Researcher: The target is a phage protein with this sequence: MDKKAAMQRIIELTYSEDWQNDKEAASEVMRLGREMWADKSNKPRPRKIAIWHGDKILVTGTAQQLATLTGLHEKIVRKRARCGYTDVKKRTFRYVEESS

The starting minibinder is: QRKFRVYFAEEALDDYGRPAFIIIAISRKGRGVMLTVSAESIPGVYSKSAAEIREAMEDIHDDNAEMANQ

The two are predicted to dock like this:
Amino acid sequence: MDKKAAMQRIIELTYSEDWQNDKEAASEVMRLGREMWADKSNKPRPRKIAIWHGDKILVTGTAQQLATLTGLHEKIVRKRARCGYTDVKKRTFRYVEESS
Amino acid sequence: QRKFRVYFAEEALDDYGRPAFIIIAISRKGRGVMLTVSAESIPGVYSKSAAEIREAMEDIHDDNAEMANQ
Repeated sequence: MDKKAAMQRIIELTYSEDWQNDKEAASEVMRLGREMWADKSNKPRPRKIAIWHGDKILVTGTAQQLATLTGLHEKIVRKRARCGYTDVKKRTFRYVEESS
Repeated sequence: QRKFRVYFAEEALDDYGRPAFIIIAISRKGRGVMLTVSAESIPGVYSKSAAEIREAMEDIHDDNAEMANQ
């Protein structure tokens, strides 16, 4: 499916704030989102990064996903995760420990 | 208005085995992301409406956008 067509469809399905009460619309939004933004890296296991606030996790995702959320460049997100950067609001980037 | 439209879509576990939600967020410029939000980042999330969850996620986005200016 073309990304522009899928994006337009999600916007149409979610135009009303009640869309999640329509189970068919919600299911379709999830299907489209998985097709468009599921991790498509050709790496077997892309590393996940978590943004923490104190001892609470706010979000997790790949560097690309977090770059989209934060507005940071993907390379900066990876650098912050590698260095354990903590911002003025005490939010910290950390790689998720996957190879225990 | 808000910079992202956030869509609460599915309950899940995060990469640490903690309660979470998989959400889809779409910017006003049409960029989209699917990511996992910890339930702990949204106090009372299991009792919140989709609109309230959306507001909480927009606050998180705004805070993270400010981090880009540091």

Modeller: All the structures and binding changes discussed here are computational predictions, not experimental observations.

Researcher: Binder S41 sits in a loop against target L58. Would you expect S41A to loosen the binder's hold?

Modeller: Yes, the predicted hold loosens. The mutant cannot be placed reliably on the target, so a role for the serine hydroxyl is only a guess. The starting design stays.

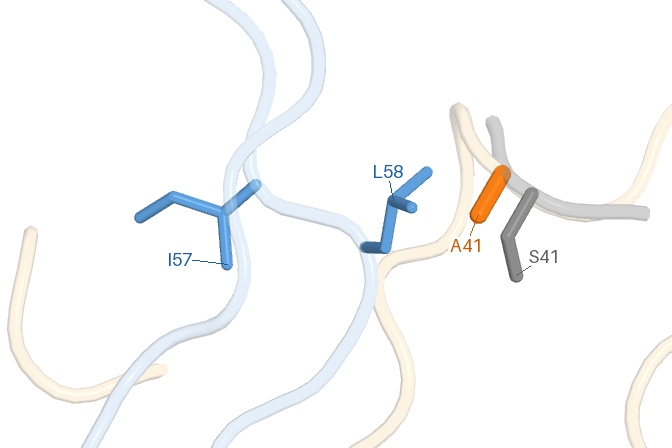
Binder mutation S41A near target I57 and L58, with the old side chain gray, the new one orange and target residues blue. Here and below, any dashes link polar atoms that lie close in one sampled model; a bond that most other predictions lack is treated as absent in the text.

Researcher: Binder strand residue G32 grazes target W37 and T68, while helix residue M67 touches target F93 and makes a backbone hydrogen bond to R80. Does G32I+M67K strengthen binding?

Modeller: No, predicted binding gets weaker, and the pose is uncertain. Isoleucine may crowd the glycine's site, or lysine may suit the aromatic neighbor poorly; the effects cannot be separated.

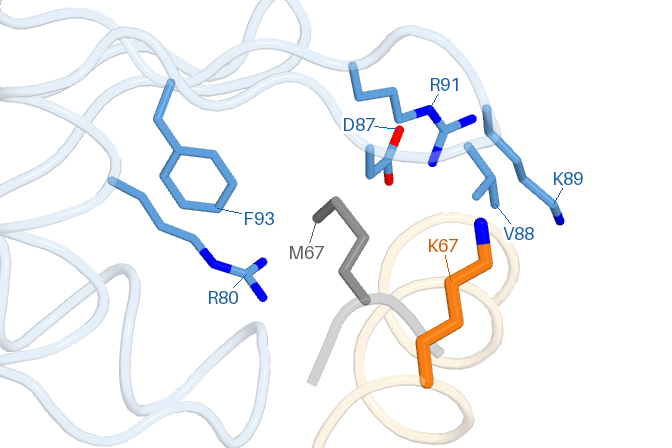
M67K laid onto the earlier design's pose, near target R80, K89, R91 and F93.

Researcher: Binder T36 pairs with target T60 through a backbone hydrogen bond between strands. What's the binding verdict on T36V?

Modeller: Unfavorable: weaker predicted binding, with no dependable pose. Valine has a similar shape and the same backbone groups, so that bond does not explain the loss.

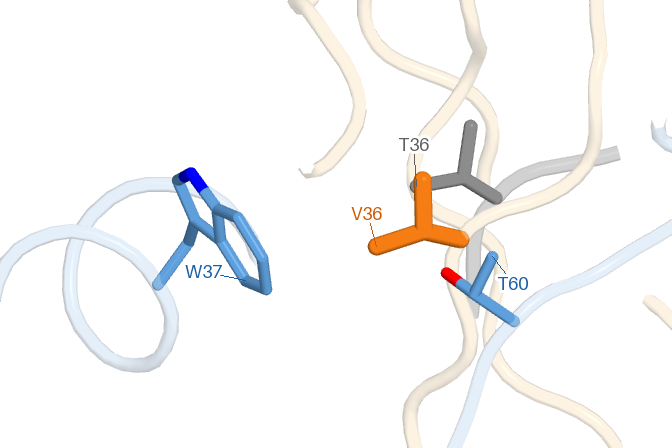
T36V beside target W37 and T60.

Researcher: Binder F8 touches target Q20 and bonds to it through its backbone, while loop residue Y16 lies against target W52, I57 and V96. Judge F8H+Y16R: does binding drop?

Modeller: Yes, it drops in the prediction, and no clear pose emerges. Both aromatic side chains give way to more polar ones, which may cost hydrophobic packing, but either mutation could be responsible.

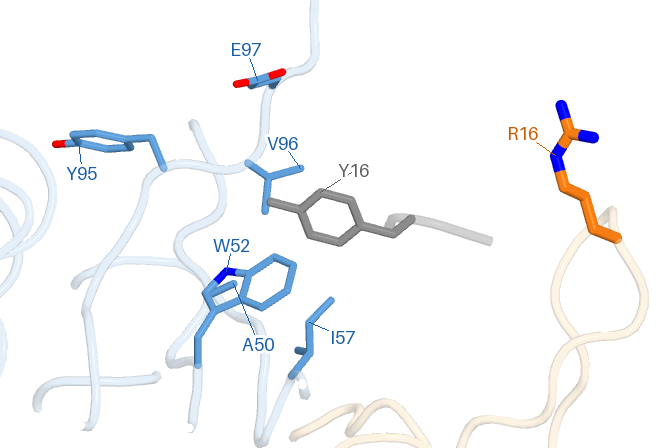
Y16R laid onto the earlier design's pose, near target W52, I57 and V96.

Researcher: Y16F keeps the binder's ring at that same patch. Would one anticipate it binding less well than the best design so far?

Modeller: Yes, weaker binding is anticipated, and the mutant's placement is unresolved. The hydroxyl seems to help in this design, although tyrosine shows no hydrogen bond to the target that would explain why.

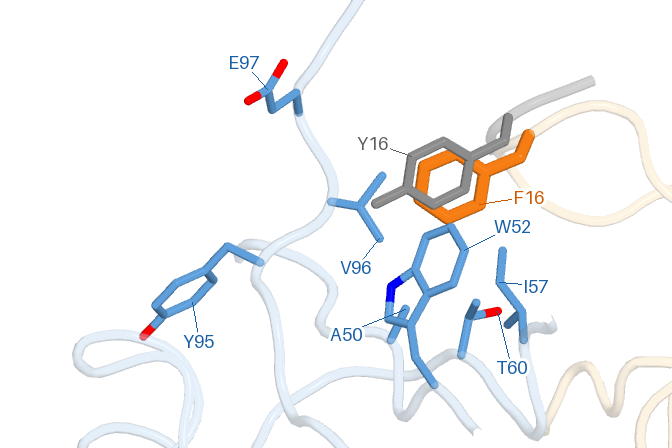
Y16F among target W52, I57, Y95 and V96.

Researcher: N64, on the binder's helix, touches target T70. Gain, loss or no change from N64L?

Modeller: A predicted gain, and N64L is carried forward. Leucine reaches target I51, V59, L69 and R91, a largely hydrophobic patch that probably suits it better than a polar amide. Elsewhere, binder E40 gains a hydrogen bond to the backbone of target I57, and binder M67 meets target T70 and L72.

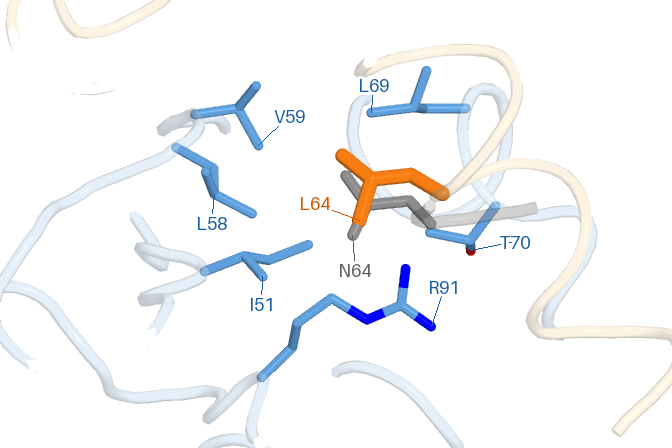
N64L with target I51, V59, L69, T70 and R91.

Researcher: Besides making that bond, binder loop residue E40 rests against target K56. Would you expect E40Q to loosen the hold?

Modeller: Yes, the modelled hold loosens. Glutamine only brushes target K56 and I57, and the hydrogen bond is gone. A carboxylate may be the better acceptor here, with its charge also suiting the nearby lysine.

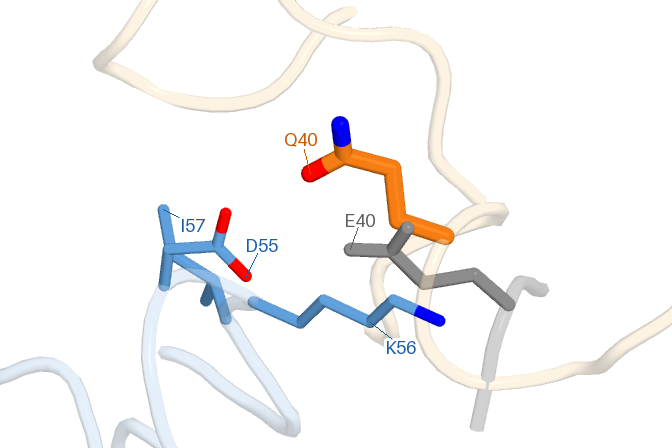
E40Q beside target D55, K56 and I57.

Researcher: Does E40I, replacing the same glutamate beside target K56 and I57, strengthen binding?

Modeller: No, predicted binding gets far weaker, with no trustworthy pose. Isoleucine offers neither charge nor side-chain hydrogen bonding, which plausibly makes it costlier than glutamine. The binder keeps E40.

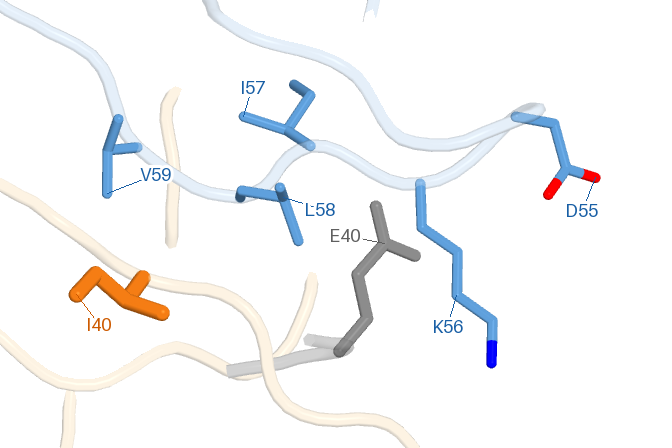
E40I laid onto the earlier design's pose, along target D55 to V59.

Researcher: I22, in the binder's second strand, contacts target M30. What's the binding verdict on I22N?

Modeller: Favorable: much stronger predicted binding, so I22N joins N64L. Asparagine lies against target W37, and the surrounding contacts shift. Binder F8 gains target G33 and R34, and binder Y7 gains target W19, while binder E10 loses target M30 and binder I24 loses target V29 and G33. The benefit may come from the sheet settling differently against the target's helices.

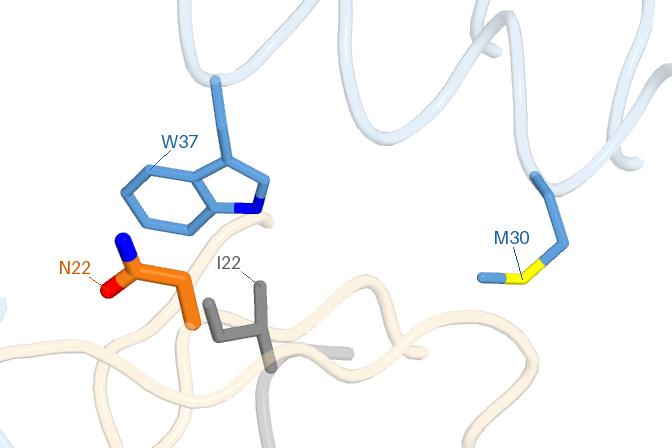
I22N with target M30 and W37.

Researcher: Binder strand residue Y7 now touches target T14 and W19, and helix residue H61 touches target L69. Judge Y7V+H61A: does binding drop?

Modeller: No, computed binding climbs, and both mutations are kept. Valine retains both of tyrosine's partners, alanine hardly reaches target L69, and binder R5 now rests on target T14 and hydrogen-bonds to its side chain and backbone. A smaller residue at position 7 might let the strand sit closer, but neither mutation can be credited alone.

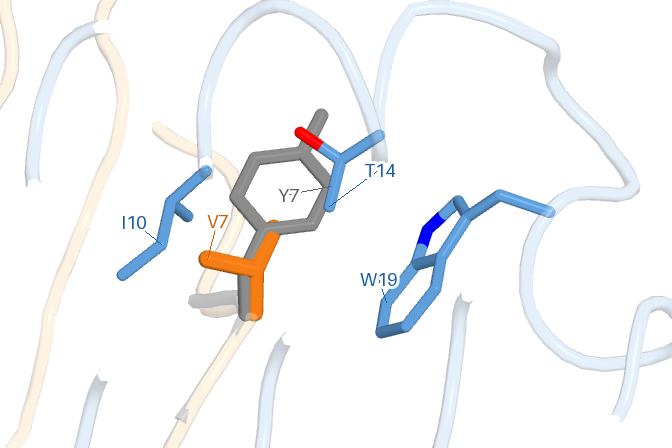
Y7V near target I10, T14 and W19.

Researcher: Binder strand residue I26 contacts target I11, and binder S41 still meets target L58. Would one anticipate I26W+S41H binding less well than the best design so far?

Modeller: Yes, weaker binding is anticipated. Yet tryptophan touches target I11 and Y15 and hydrogen-bonds to T14, while histidine reaches target H53, K56 and L58. Binder R5 trades its hold on the target's T14 side chain for bonds to the Y15 and S16 backbone, and binder R18 leaves target I57. The added bulk may disturb a better arrangement.

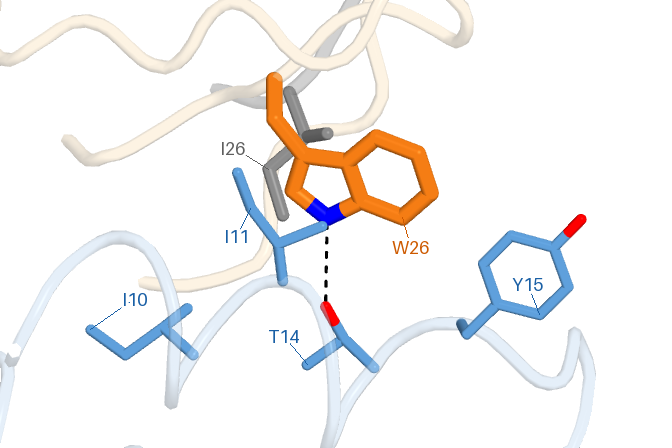
I26W among target I10, I11, T14 and Y15.

Researcher: In the binder's loop, D15 forms a salt bridge with target K48 and touches V96, while Y16 covers target W52, I57 and V96. Gain, loss or no change from D15E+Y16N?

Modeller: No real change is predicted, so neither is adopted. Glutamate preserves aspartate's contacts, but asparagine makes no lasting contact. Given the earlier loss with Y16F, the improved binder may depend less on this tyrosine, or D15E may compensate.

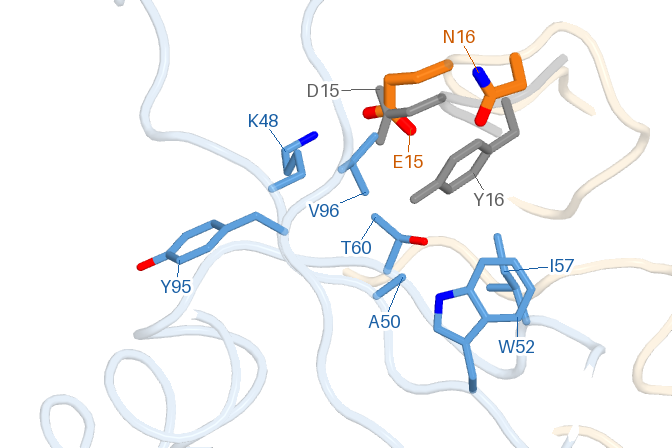
D15E+Y16N near target K48, W52, I57 and V96.

Researcher: Would you expect D15N, which neutralizes the binder's partner for target K48, to loosen the hold?

Modeller: No, the predicted hold is essentially unchanged. Asparagine still touches target V96 but loses the salt bridge, suggesting that this charge pair adds little. D15 stays.

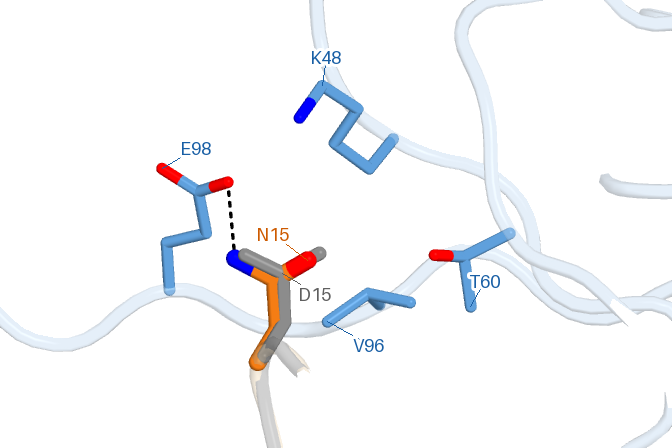
D15N beside target K48, V96 and E98.

Researcher: R31, in the binder's third strand, only skims target T68. Does R31E strengthen binding?

Modeller: No, computed binding stays about the same. Glutamate makes the same glancing contact, so the position is probably too peripheral for a charge reversal to matter.

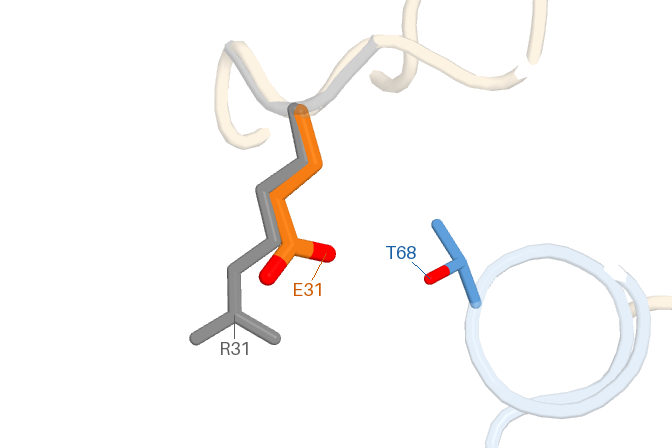
R31E beside target T68.

Researcher: Further along that strand, binder L35 sits against target Q65 and L69. What's the binding verdict on L35F?

Modeller: Indifferent: no real change in the prediction. Phenylalanine contacts target V59 and L69, so the site appears to accept either hydrophobic side chain. Leucine is retained.

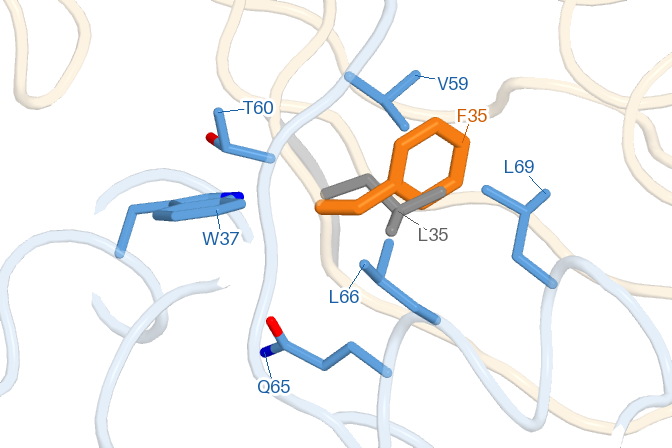
L35F among target V59, Q65, L66 and L69.

Researcher: Binder N22 touches target W37. Binder S38 touches target I57, hydrogen-bonds to its backbone, and pairs backbone to backbone with target L58. Judge N22H+S38N: does binding drop?

Modeller: No, it is predicted to hold steady, and neither mutation is kept. Histidine stays against target W37. Binder N38 keeps the packing and strand pairing but loses the bond to target I57, while binder R18 gains one to the backbone of target D55. The preserved pairing may be what counts, though opposing effects could cancel.

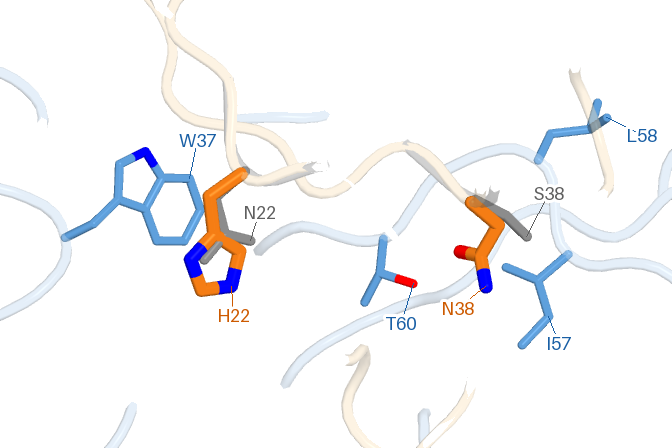
N22H+S38N with target W37, I57, L58 and T60.

Researcher: F4, in the binder's first strand, rests on target L69. Would one anticipate F4E binding less well than the best design so far?

Modeller: Yes, weaker binding is expected. Glutamate scarcely meets target L69, binder R5 loses contacts with target T14, and binder R18 leaves target I57. A charged group is probably a poor substitute for a ring covering leucine.

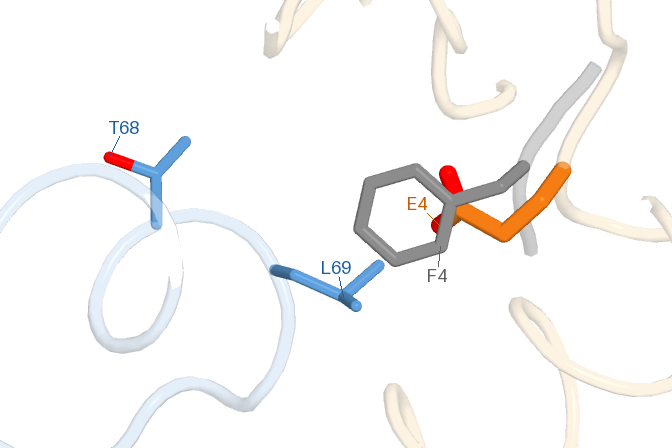
F4E beside target T68 and L69.

Researcher: Binder N22 meets target W37, and binder L64 nestles among target I51, V59 and L69. Gain, loss or no change from N22Y+L64Y?

Modeller: A predicted loss. Both tyrosines keep those partners, and Y64 adds target L58. However, the hydrogen bonds from binder E40 to target I57 and from binder A68 to target T70 disappear. One or both rings may be too bulky to let the rest of the binder seat well.

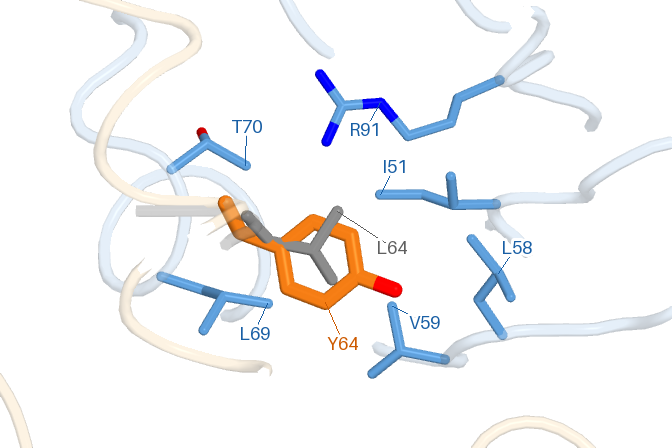
L64Y among target I51, L58, V59 and L69.

Researcher: On the binder's first strand, V7 contacts target T14 and W19, while E10 grazes target R34 and W37. Would you expect V7M+E10Q to loosen the hold?

Modeller: No, the modelled hold is about the same, so the pair is not adopted. Both new residues keep their predecessors' contacts, although binder R5 loses some with target T14. These positions appear to have some latitude.

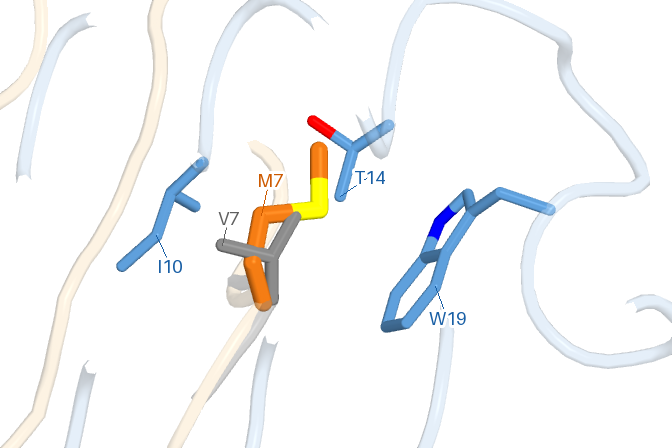
V7M near target I10, T14 and W19.

Researcher: Which design is best overall?

Modeller: The one carrying Y7V+I22N+H61A+N64L, predicted to bind far better than the start, with a confidently modelled interface. Its sequence is: QRKFRVVFAEEALDDYGRPAFNIIAISRKGRGVMLTVSAESIPGVYSKSAAEIREAMEDIADDLAEMANQ

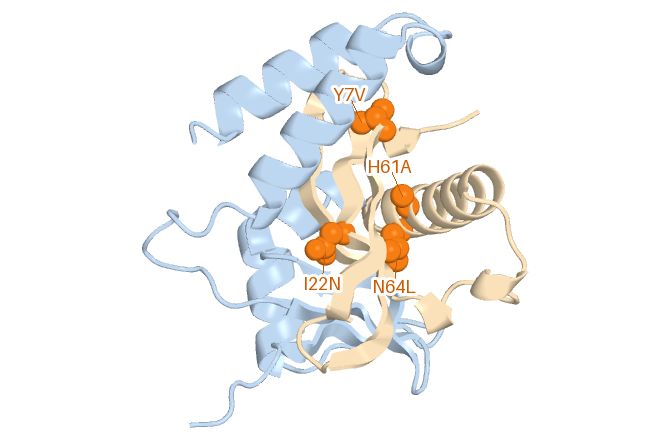
The whole final complex, with the target pale blue, the binder pale orange and side chains that differ from the start as orange spheres.

Researcher: What does this target want from a binder?

Modeller: The predictions favor a binder strand that pairs with target L58 and T60 through S38 and T36, supported by hydrophobic side chains. Leucine at binder position 64 suits the target's I51, V59 and L69 patch, phenylalanine at 4 covers target L69, and position 35 takes leucine or phenylalanine. Two polar choices also matter: glutamate at 40, beside target K56 and the I57 backbone, and asparagine at 22, against target W37, where histidine appears tolerable too. Valine at 7 and alanine at 61 are favored as a pair, while charge at 15 or 31 makes little difference.

The predictions argue against isoleucine at 22, an acid at 4, or replacing E40 with a neutral residue. They also favor keeping T36, S41 and Y16, although that tyrosine seems less important in the improved binder. Extra bulk calls for caution: I26W+S41H and N22Y+L64Y both put side chains against more of the target, yet both are predicted to bind less well.